Client: How does a binder grip a surface of mixed charge? The site on the bacterial ribosome-associated translation inhibitor RaiA lies mostly on strands, with acidic, basic and nonpolar side chains close together. My binder is a nanobody, and both chains are numbered sequentially.

The target is: MDTNLEITFHNMTPLPDVESCIRERAEKLERLYDRMVGLRVAVESQHRQHRTGNLYDVHIEMRVPGDELVVSRPPHHARERHASPDALTSVRDAFEAAERRLKDYKERKR

The starting nanobody is: DVQLQASGGGSVQAGGSLRLSCVASQNTSSFYFMGWYRQVPGSQRERVALIRGDKTEYAGSVEGRFTISRDNAKNSIYLQMNNLKPEDSAVYYCRAASLFDYWGQGTQVTVSS

A model of the two together, with the target as the first chain:
């Protein structure tokens, strides 16, 4: 059973490592809840004034029967790191939030 | 911070109509999606109607009876509810999602048989 996965990159070129991470984490979400019917993940690069590097916002929309479970993360400017891809960190954090949201949703269902 | 104000609820007899309005405090074109959800006490909130870009989506139980629309000039979405049934009774919430997920406070709809 395959969830319809959509991955989009905004204000940036697609990053293969990030795309691979998203696909792996999406499979984990499908194992958590087999009635998820759609998954949209958007990664957006935002320019920062007066600073080096970019901030990455990640939006995850999990489509479940009767609802949309949404995770959006604001930029964490003060937590920027130079050595690791910031986009990978933002994606992992967003998926951890998505897992929590999905587990909460499951607990409220019959 | 975005504020959503839902209104237009009330009591009607089965077969009647109501029109819900939701006014956002910022431009509605900036959201990834907007929609209407409903909740009966003790039950999960459920999707009623959704606008994502120029596409609309409806719960099967309301398709053909309810119509969602958007007026960007008024920063508003609407839900036209026709041929109302007692099972449509609920608190109706509007929602808008972007980087953050915003919910209105709700408006009560009561349909008597």
């Amino acid at each position: 059973m395959d969830t319809n996965l959509e991955i989009t990159f905004h204000n940036m070129t697609p990053l293969p490592d990030v795309e691979s991470c998203i696909r792996e984490r999406a499979e984990k979400l499908e194992r958590l809840y087999d009635r998820m019917v759609g998954l949209r993940v958007a990664v957006e690069s935002q320019h920062r004034q007066h600073r080096t590097g970019n901030l990455y916002d990640v939006h995850i929309e999990m489509r479940v029967p009767g609802d949309e479970l949404v995770v959006s993360r604001p930029p964490h400017h003060a937590r920027e790191r130079h050595a690791s891809p910031d986009a990978l960190t933002s994606v992992r954090d967003a998926f951890e939030a998505a897992e929590r949201r999905l587990k909460d949703y499951k607990e409220r269902k019959r | 911070d975005v504020q959503l104000q839902a209104s237009g609820g009330g009591s009607v007899q089965a077969g009647g109509s109501l029109r819900l309005s939701c006014v956002a405090s910022q431009n509605t074109s900036s959201f990834y999606f907007m929609g209407w959800y409903r909740q009966v006490p003790g039950s999960q909130r459920e999707r009623v109607a959704l606008i994502r870009g120029d596409k609309t989506e409806y719960a099967g139980s309301v398709e053909g009876r309810f119509t969602i629309s958007r007026d960007n000039a008024k920063n508003s979405i609407y839900l036209q509810m026709n041929n109302l049934k007692p099972e449509d009774s609920a608190v109706y919430y509007c929602r808008a999602a972007s980087l953050f997920d915003y919910w209105g406070q709700g408006t009560q709809v009561t349909v008597s048989s």

Consultant: A charge that suits one neighbor there may repel another. Every structure and binding effect discussed here is a computed prediction, plausible but unmeasured.

Client: The first trial puts aspartate in place of the binder's Arg52. This CDR2 arginine forms a salt bridge with the target's Glu61, close to its Arg63.

Consultant: The modelled interaction gets far weaker, and no reliable pose emerges. Repulsion between the new acid and Glu61 is a likely cause.

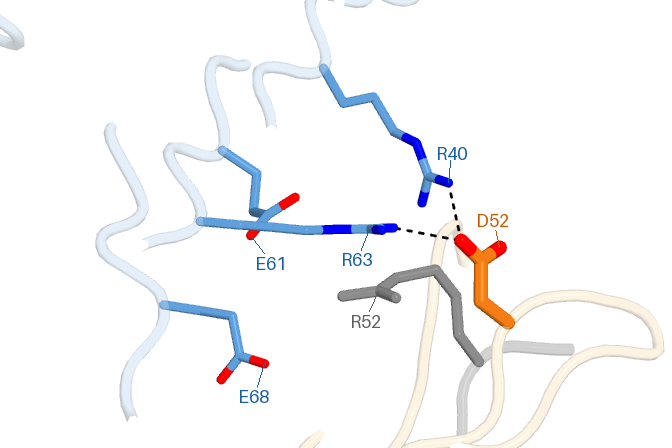
Aspartate in place of Arg52, with old side chain gray, new orange, and target residues Arg40, Glu61, Arg63 and Glu68 blue. These views use one predicted model apiece and draw its polar contacts as dashes; a bond that most other predictions lack is treated as absent in the text.

Client: What about threonine in place of Leu50 and asparagine in place of Leu99? In CDR2, Leu50 has no lasting contact; in CDR3, Leu99 grazes the target's Ser72 and Arg73.

Consultant: The pair is predicted to be harmless but no help. The pose shifts: Asn99 hydrogen-bonds to Arg73, the binder's Tyr32 leaves the target's His59 for its Asp57 and Arg73, and the Glu61 salt bridge disappears. Gains and losses may cancel, and the starting design remains the current lead.

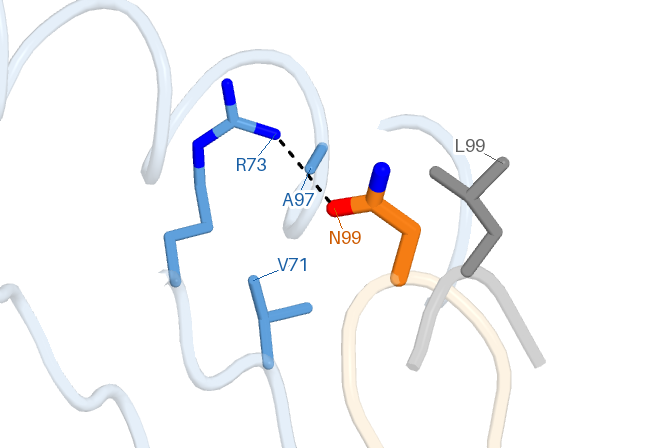
Asparagine in place of Leu99, the old binder overlaid on the new pose, with target Val71, Arg73 and Ala97.

Client: Take arginine in place of Tyr32 and glutamine in place of Arg95. Tyr32, in CDR1, rests against the target's His59. Arg95, in CDR3, pairs with the target's Asp67 and hydrogen-bonds to its Glu68 backbone.

Consultant: Together they are predicted to destabilize the complex severely, leaving its arrangement uncertain. Glutamine cannot keep the salt bridge and arginine removes an aromatic ring, so either could be responsible.

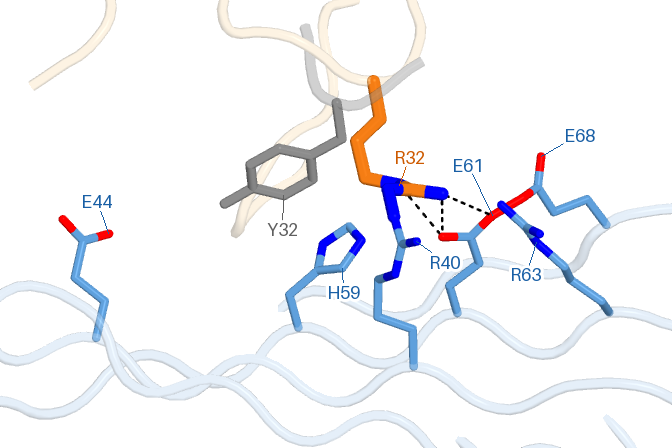
Arginine in place of Tyr32, with target Arg40, Glu44, His59 and Glu61.

Client: And valine in place of Arg52, the partner of the target's Glu61, with tyrosine in place of Phe100, a CDR3 residue lacking steady contact?

Consultant: This performs about like the current lead in silico and is not kept. Val52 only brushes Glu61, and Tyr100 finds no regular partner. The salt bridge looks dispensable, suggesting that aspartate's problem was its negative charge.

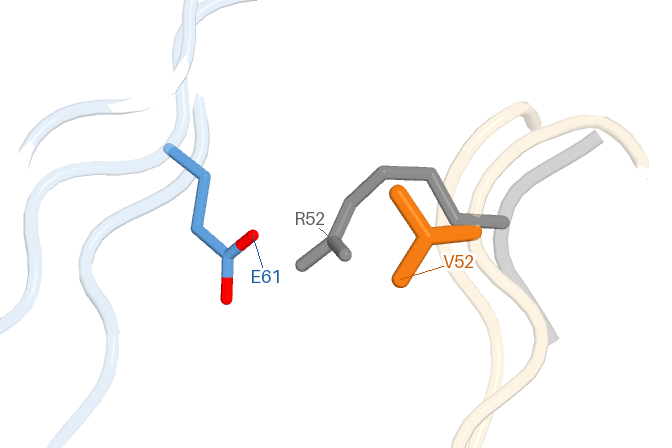
Valine in place of Arg52, the old binder overlaid on the new pose, with target Glu61.

Client: Consider tryptophan in place of Tyr32, which lies against the target's His59, and arginine in place of the unengaged Phe100.

Consultant: The modelled interaction gets stronger, and this becomes the current lead. In a shifted pose, Trp32 covers the target's Arg40, Ala42, His59 and Glu61, while Arg100 meets its Pro74. The binder's Leu50, Arg52 and Leu99 also gain contacts. The broader ring plausibly buries more strand surface, though the two substitutions cannot be credited separately.

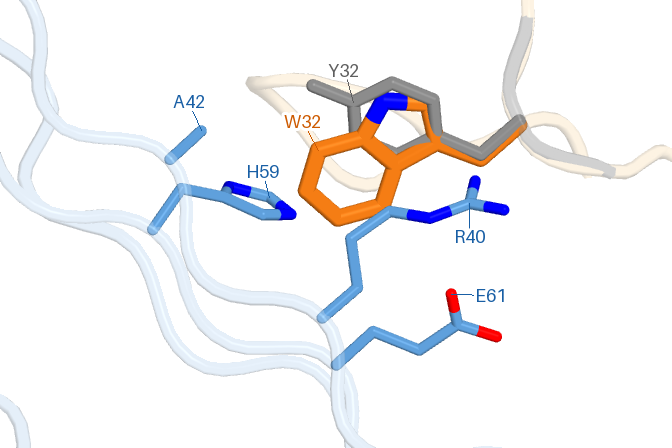
Tryptophan in place of Tyr32, the old binder overlaid on the new pose, with target Arg40, Ala42, His59 and Glu61.

Client: How about lysine in place of Arg52 and glutamate in place of Arg95? They form salt bridges with the target's Glu61 and its Asp67–Glu68 pair, respectively.

Consultant: The variant underperforms badly in silico, with no trustworthy pose. Lysine preserves the charge, so suspicion falls mainly on Glu95, an acid where target acids await.

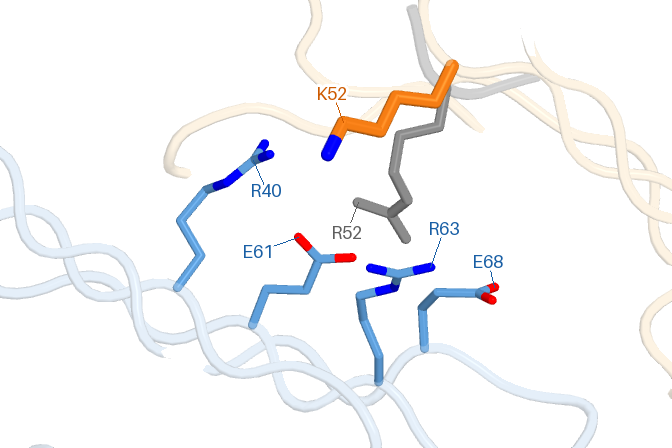
Lysine in place of Arg52, overlaid on the earlier pose, with target Arg40, Glu61, Arg63 and Glu68.

Client: What does glutamate in place of Leu99 do? The leucine now leans on the target's His59 and hydrogen-bonds to it through its backbone.

Consultant: It is predicted to stabilize the complex and is carried forward. The pose moves again: Glu99 forms a backbone-to-backbone hydrogen bond with the target's Ser72 and also bonds to its His76. The binder's Glu57 gains a salt bridge to the target's Arg40, which Trp32 releases. A polar side chain may suit this loop, though the repositioning could matter as much.

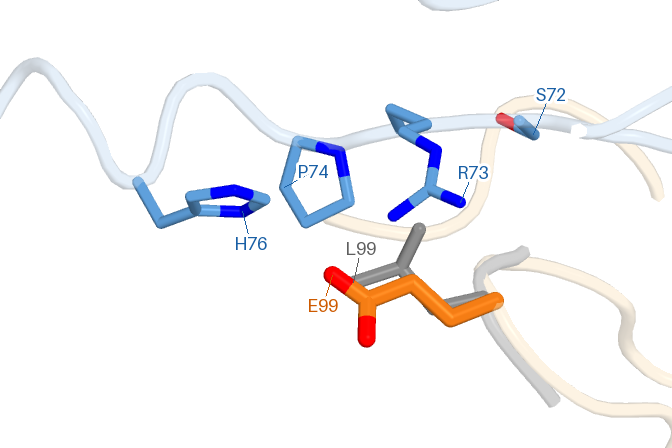
Glutamate in place of Leu99, the old binder overlaid on the new pose, with target Ser72, Arg73, Pro74 and His76.

Client: Suppose we have leucine in place of Asp101, the CDR3 residue that forms a salt bridge with the target's helical Arg101.

Consultant: That is predicted to be very harmful, and the binder finds no dependable placement. Leucine cannot balance the arginine's charge, so this ion pair probably anchors the loop.

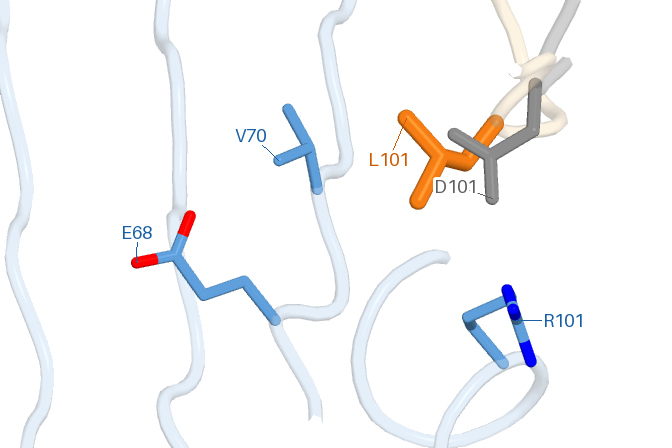
Leucine in place of Asp101, with target Glu68, Val70 and Arg101.

Client: And leucine in place of Ser98, in CDR3, whose backbone hydrogen-bonds to that of the target's Ser72?

Consultant: The modelled interaction hardly changes, so the current lead stays. Leu98 only skims Ser72, while the binder's Ser30 reaches the target's Pro75, perhaps offsetting the lost bond.

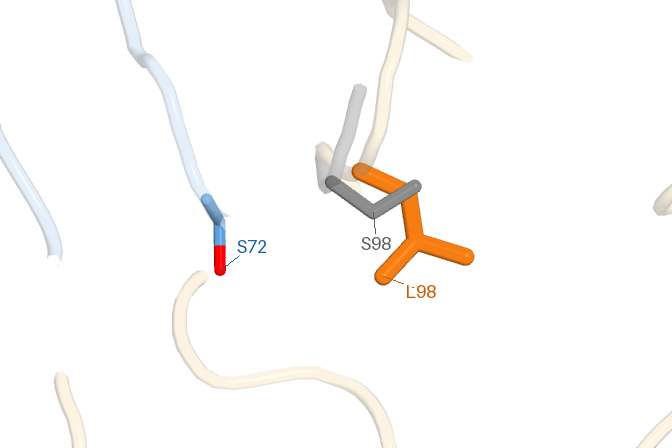
Leucine in place of Ser98, with target Ser72.

Client: Next is histidine in place of Phe33 with isoleucine in place of Arg95. Phe33, in CDR1, sits against the target's Glu61, Glu68 and Val70; Arg95 holds its Asp67 and Glu68.

Consultant: The modelled interaction becomes much weaker, with no credible pose. Losing Arg95 is again a likely cause, but the smaller, more polar ring at 33 may contribute.

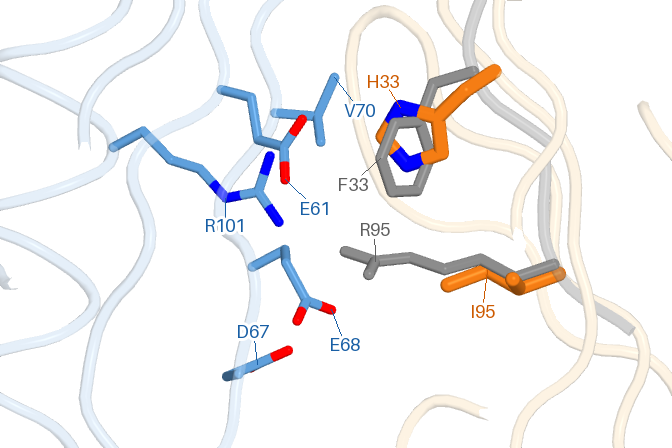
Histidine in place of Phe33 and isoleucine in place of Arg95, overlaid on the earlier pose, with target Glu61, Asp67, Glu68 and Val70.

Client: What of tryptophan in place of Phe33, on that same patch of the target?

Consultant: It is predicted to be harmless, without displacing the current lead. Trp33 keeps the packing and adds a hydrogen bond to Glu61. A larger ring apparently fits, but the contacts don't explain why that bond brings no gain.

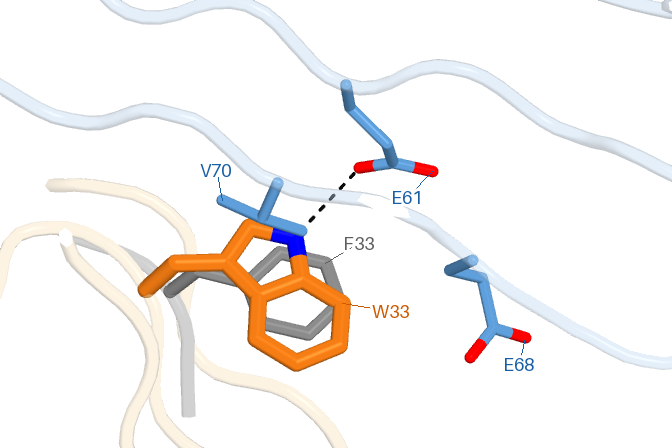
Tryptophan in place of Phe33, with target Glu61, Glu68 and Val70.

Client: How does leucine in place of Trp32 fare? The tryptophan now covers the target's Ala42 and His59.

Consultant: It underperforms by a wide margin in silico and yields no convincing pose. A short, branched side chain probably cannot cover the same surface.

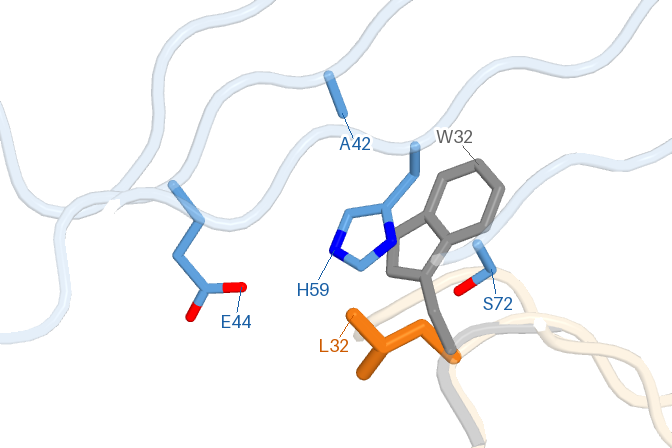
Leucine in place of Trp32, overlaid on the earlier pose, with target Ala42, Glu44, His59 and Ser72.

Client: Take tyrosine in place of Trp32, over the target's Ala42 and His59, plus phenylalanine in place of Leu50, which grazes its Arg63.

Consultant: The combination is predicted to destabilize the complex greatly, and the pose is unresolved. Tyrosine served in the starting design, so either the shifted interface depends on tryptophan or Phe50 crowds it.

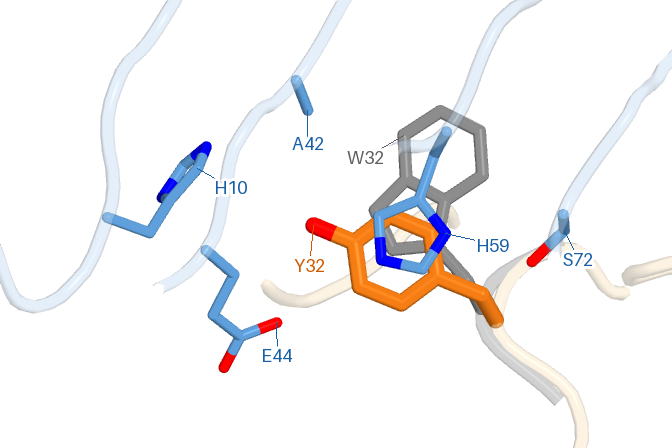
Tyrosine in place of Trp32, overlaid on the earlier pose, with target His10, Ala42, Glu44 and His59.

Client: And leucine in place of Phe33 with arginine in place of Leu50? Phe33 contacts the target's Glu61, Glu68 and Val70, while Leu50 lies at the edge of its Arg63.

Consultant: These are predicted to be strongly harmful, with no pose to rely on. The missing ring or repulsion between Arg50 and Arg63 could each account for it.

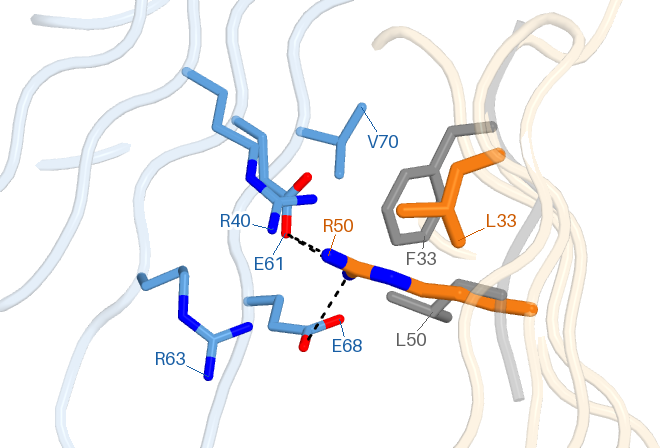
Leucine in place of Phe33 and arginine in place of Leu50, with target Arg40, Glu61, Arg63, Glu68 and Val70.

Client: What about tryptophan in place of Arg52? The arginine still pairs with the target's Glu61, touches its Arg40, and sits near the positive charges of Arg40 and Arg63.

Consultant: This outperforms the current lead in silico and replaces it. Trp52 lies across the target's Arg40, His59, Ile60 and Glu61, and Trp32 gains the target's His10 and Glu44. Broad packing and relief from like charges seem to outweigh the salt bridge. Since the valine variant gained nothing, removing the charge is probably not enough.

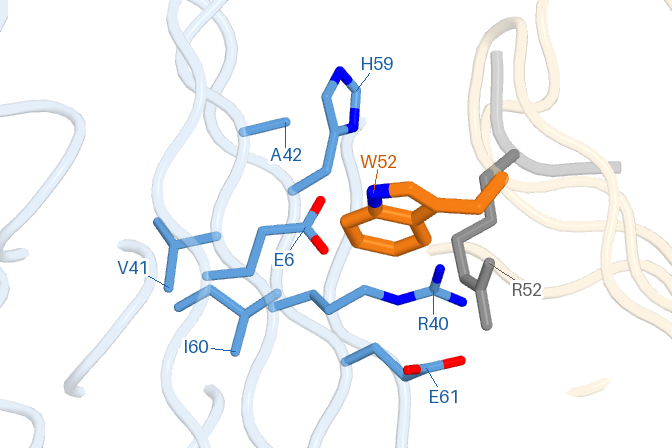
Tryptophan in place of Arg52, with target Arg40, His59, Ile60 and Glu61.

Client: Consider methionine in place of Trp32, which now spans the target's His10, Ala42, Glu44 and His59.

Consultant: The modelled interaction gets weaker. Met32 keeps Ala42 and His59 but loses His10 and Glu44, and new contacts with the target's Val41 and Pro74 elsewhere do not compensate. A flexible chain seems only a partial stand-in for the wide ring.

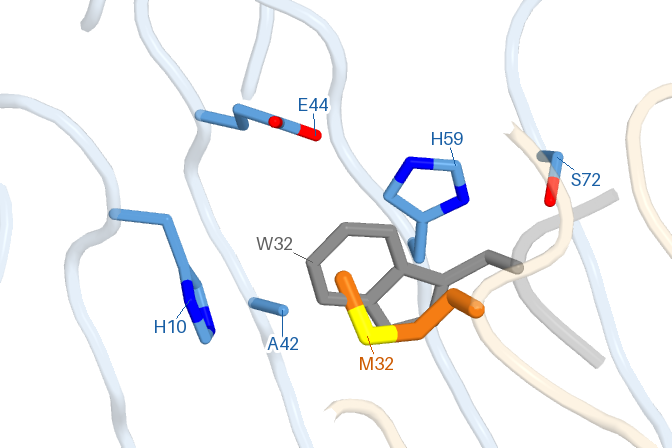
Methionine in place of Trp32, with target His10, Ala42, Glu44 and His59.

Client: And glutamate in place of Trp52, the ring lying over the target's Arg40, His59, Ile60 and Glu61?

Consultant: A large destabilization of the complex is predicted, without a clear pose. The packing is presumably lost and, as with aspartate, an acid would face Glu61.

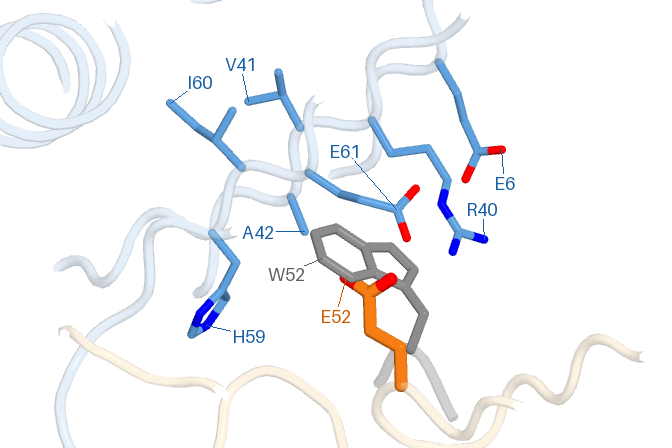
Glutamate in place of Trp52, overlaid on the earlier pose, with target Arg40, His59, Ile60 and Glu61.

Client: What happens with arginine in place of Ser29, a CDR1 residue with no consistent target contact?

Consultant: It is predicted to be harmless and is not adopted. Arg29 makes no consistent contact either, so the position probably lies outside the interface.

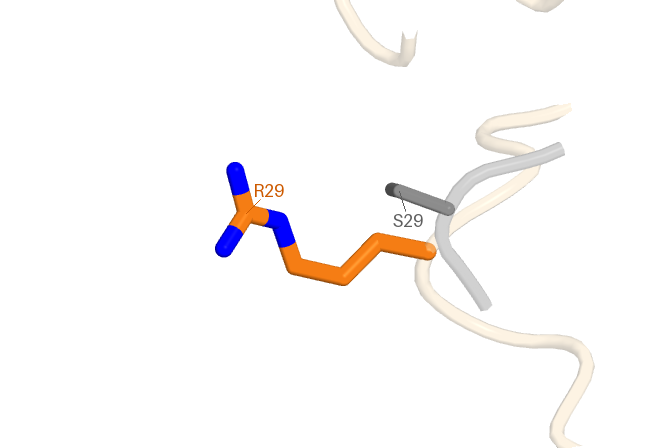
Arginine in place of Ser29, with no target residue near enough to draw.

Client: Which design is best overall?

Consultant: The one carrying Trp32, Trp52, Glu99 and Arg100. It far outperforms the start in silico, though its predicted interface is only moderately certain.

Its sequence is: DVQLQASGGGSVQAGGSLRLSCVASQNTSSFWFMGWYRQVPGSQRERVALIWGDKTEYAGSVEGRFTISRDNAKNSIYLQMNNLKPEDSAVYYCRAASERDYWGQGTQVTVSS

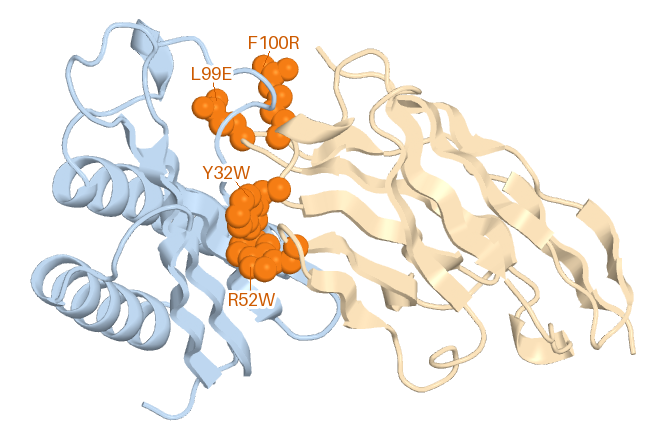
The final complex, target pale blue and binder pale orange, with side chains that differ from the start as orange spheres.

Client: So what does this target want from a binder?

Consultant: The predictions favor broad aromatic rings on its strands: tryptophan at binder positions 32 and 52, flanking the target's His59, and phenylalanine or tryptophan at 33, over its Val70.

Around those rings they favor matched charges. The binder's Asp101 meets the target's Arg101, and its Arg95 meets the target's Asp67 and Glu68, although Arg95 was never changed alone. Glutamate is favored at 99, where the backbones of binder residues 98 and 99 bond to the target's Ser72. Other modelled contacts are untested: the framework's Tyr37 and Arg47 with the target's Glu68, and CDR2's Lys55 with the target's Glu6 and Glu57 with its Arg40 and Arg63.

The predictions argue against acids at 52, smaller nonaromatic side chains at 32, and giving up the charge at 101 or, probably, at 95.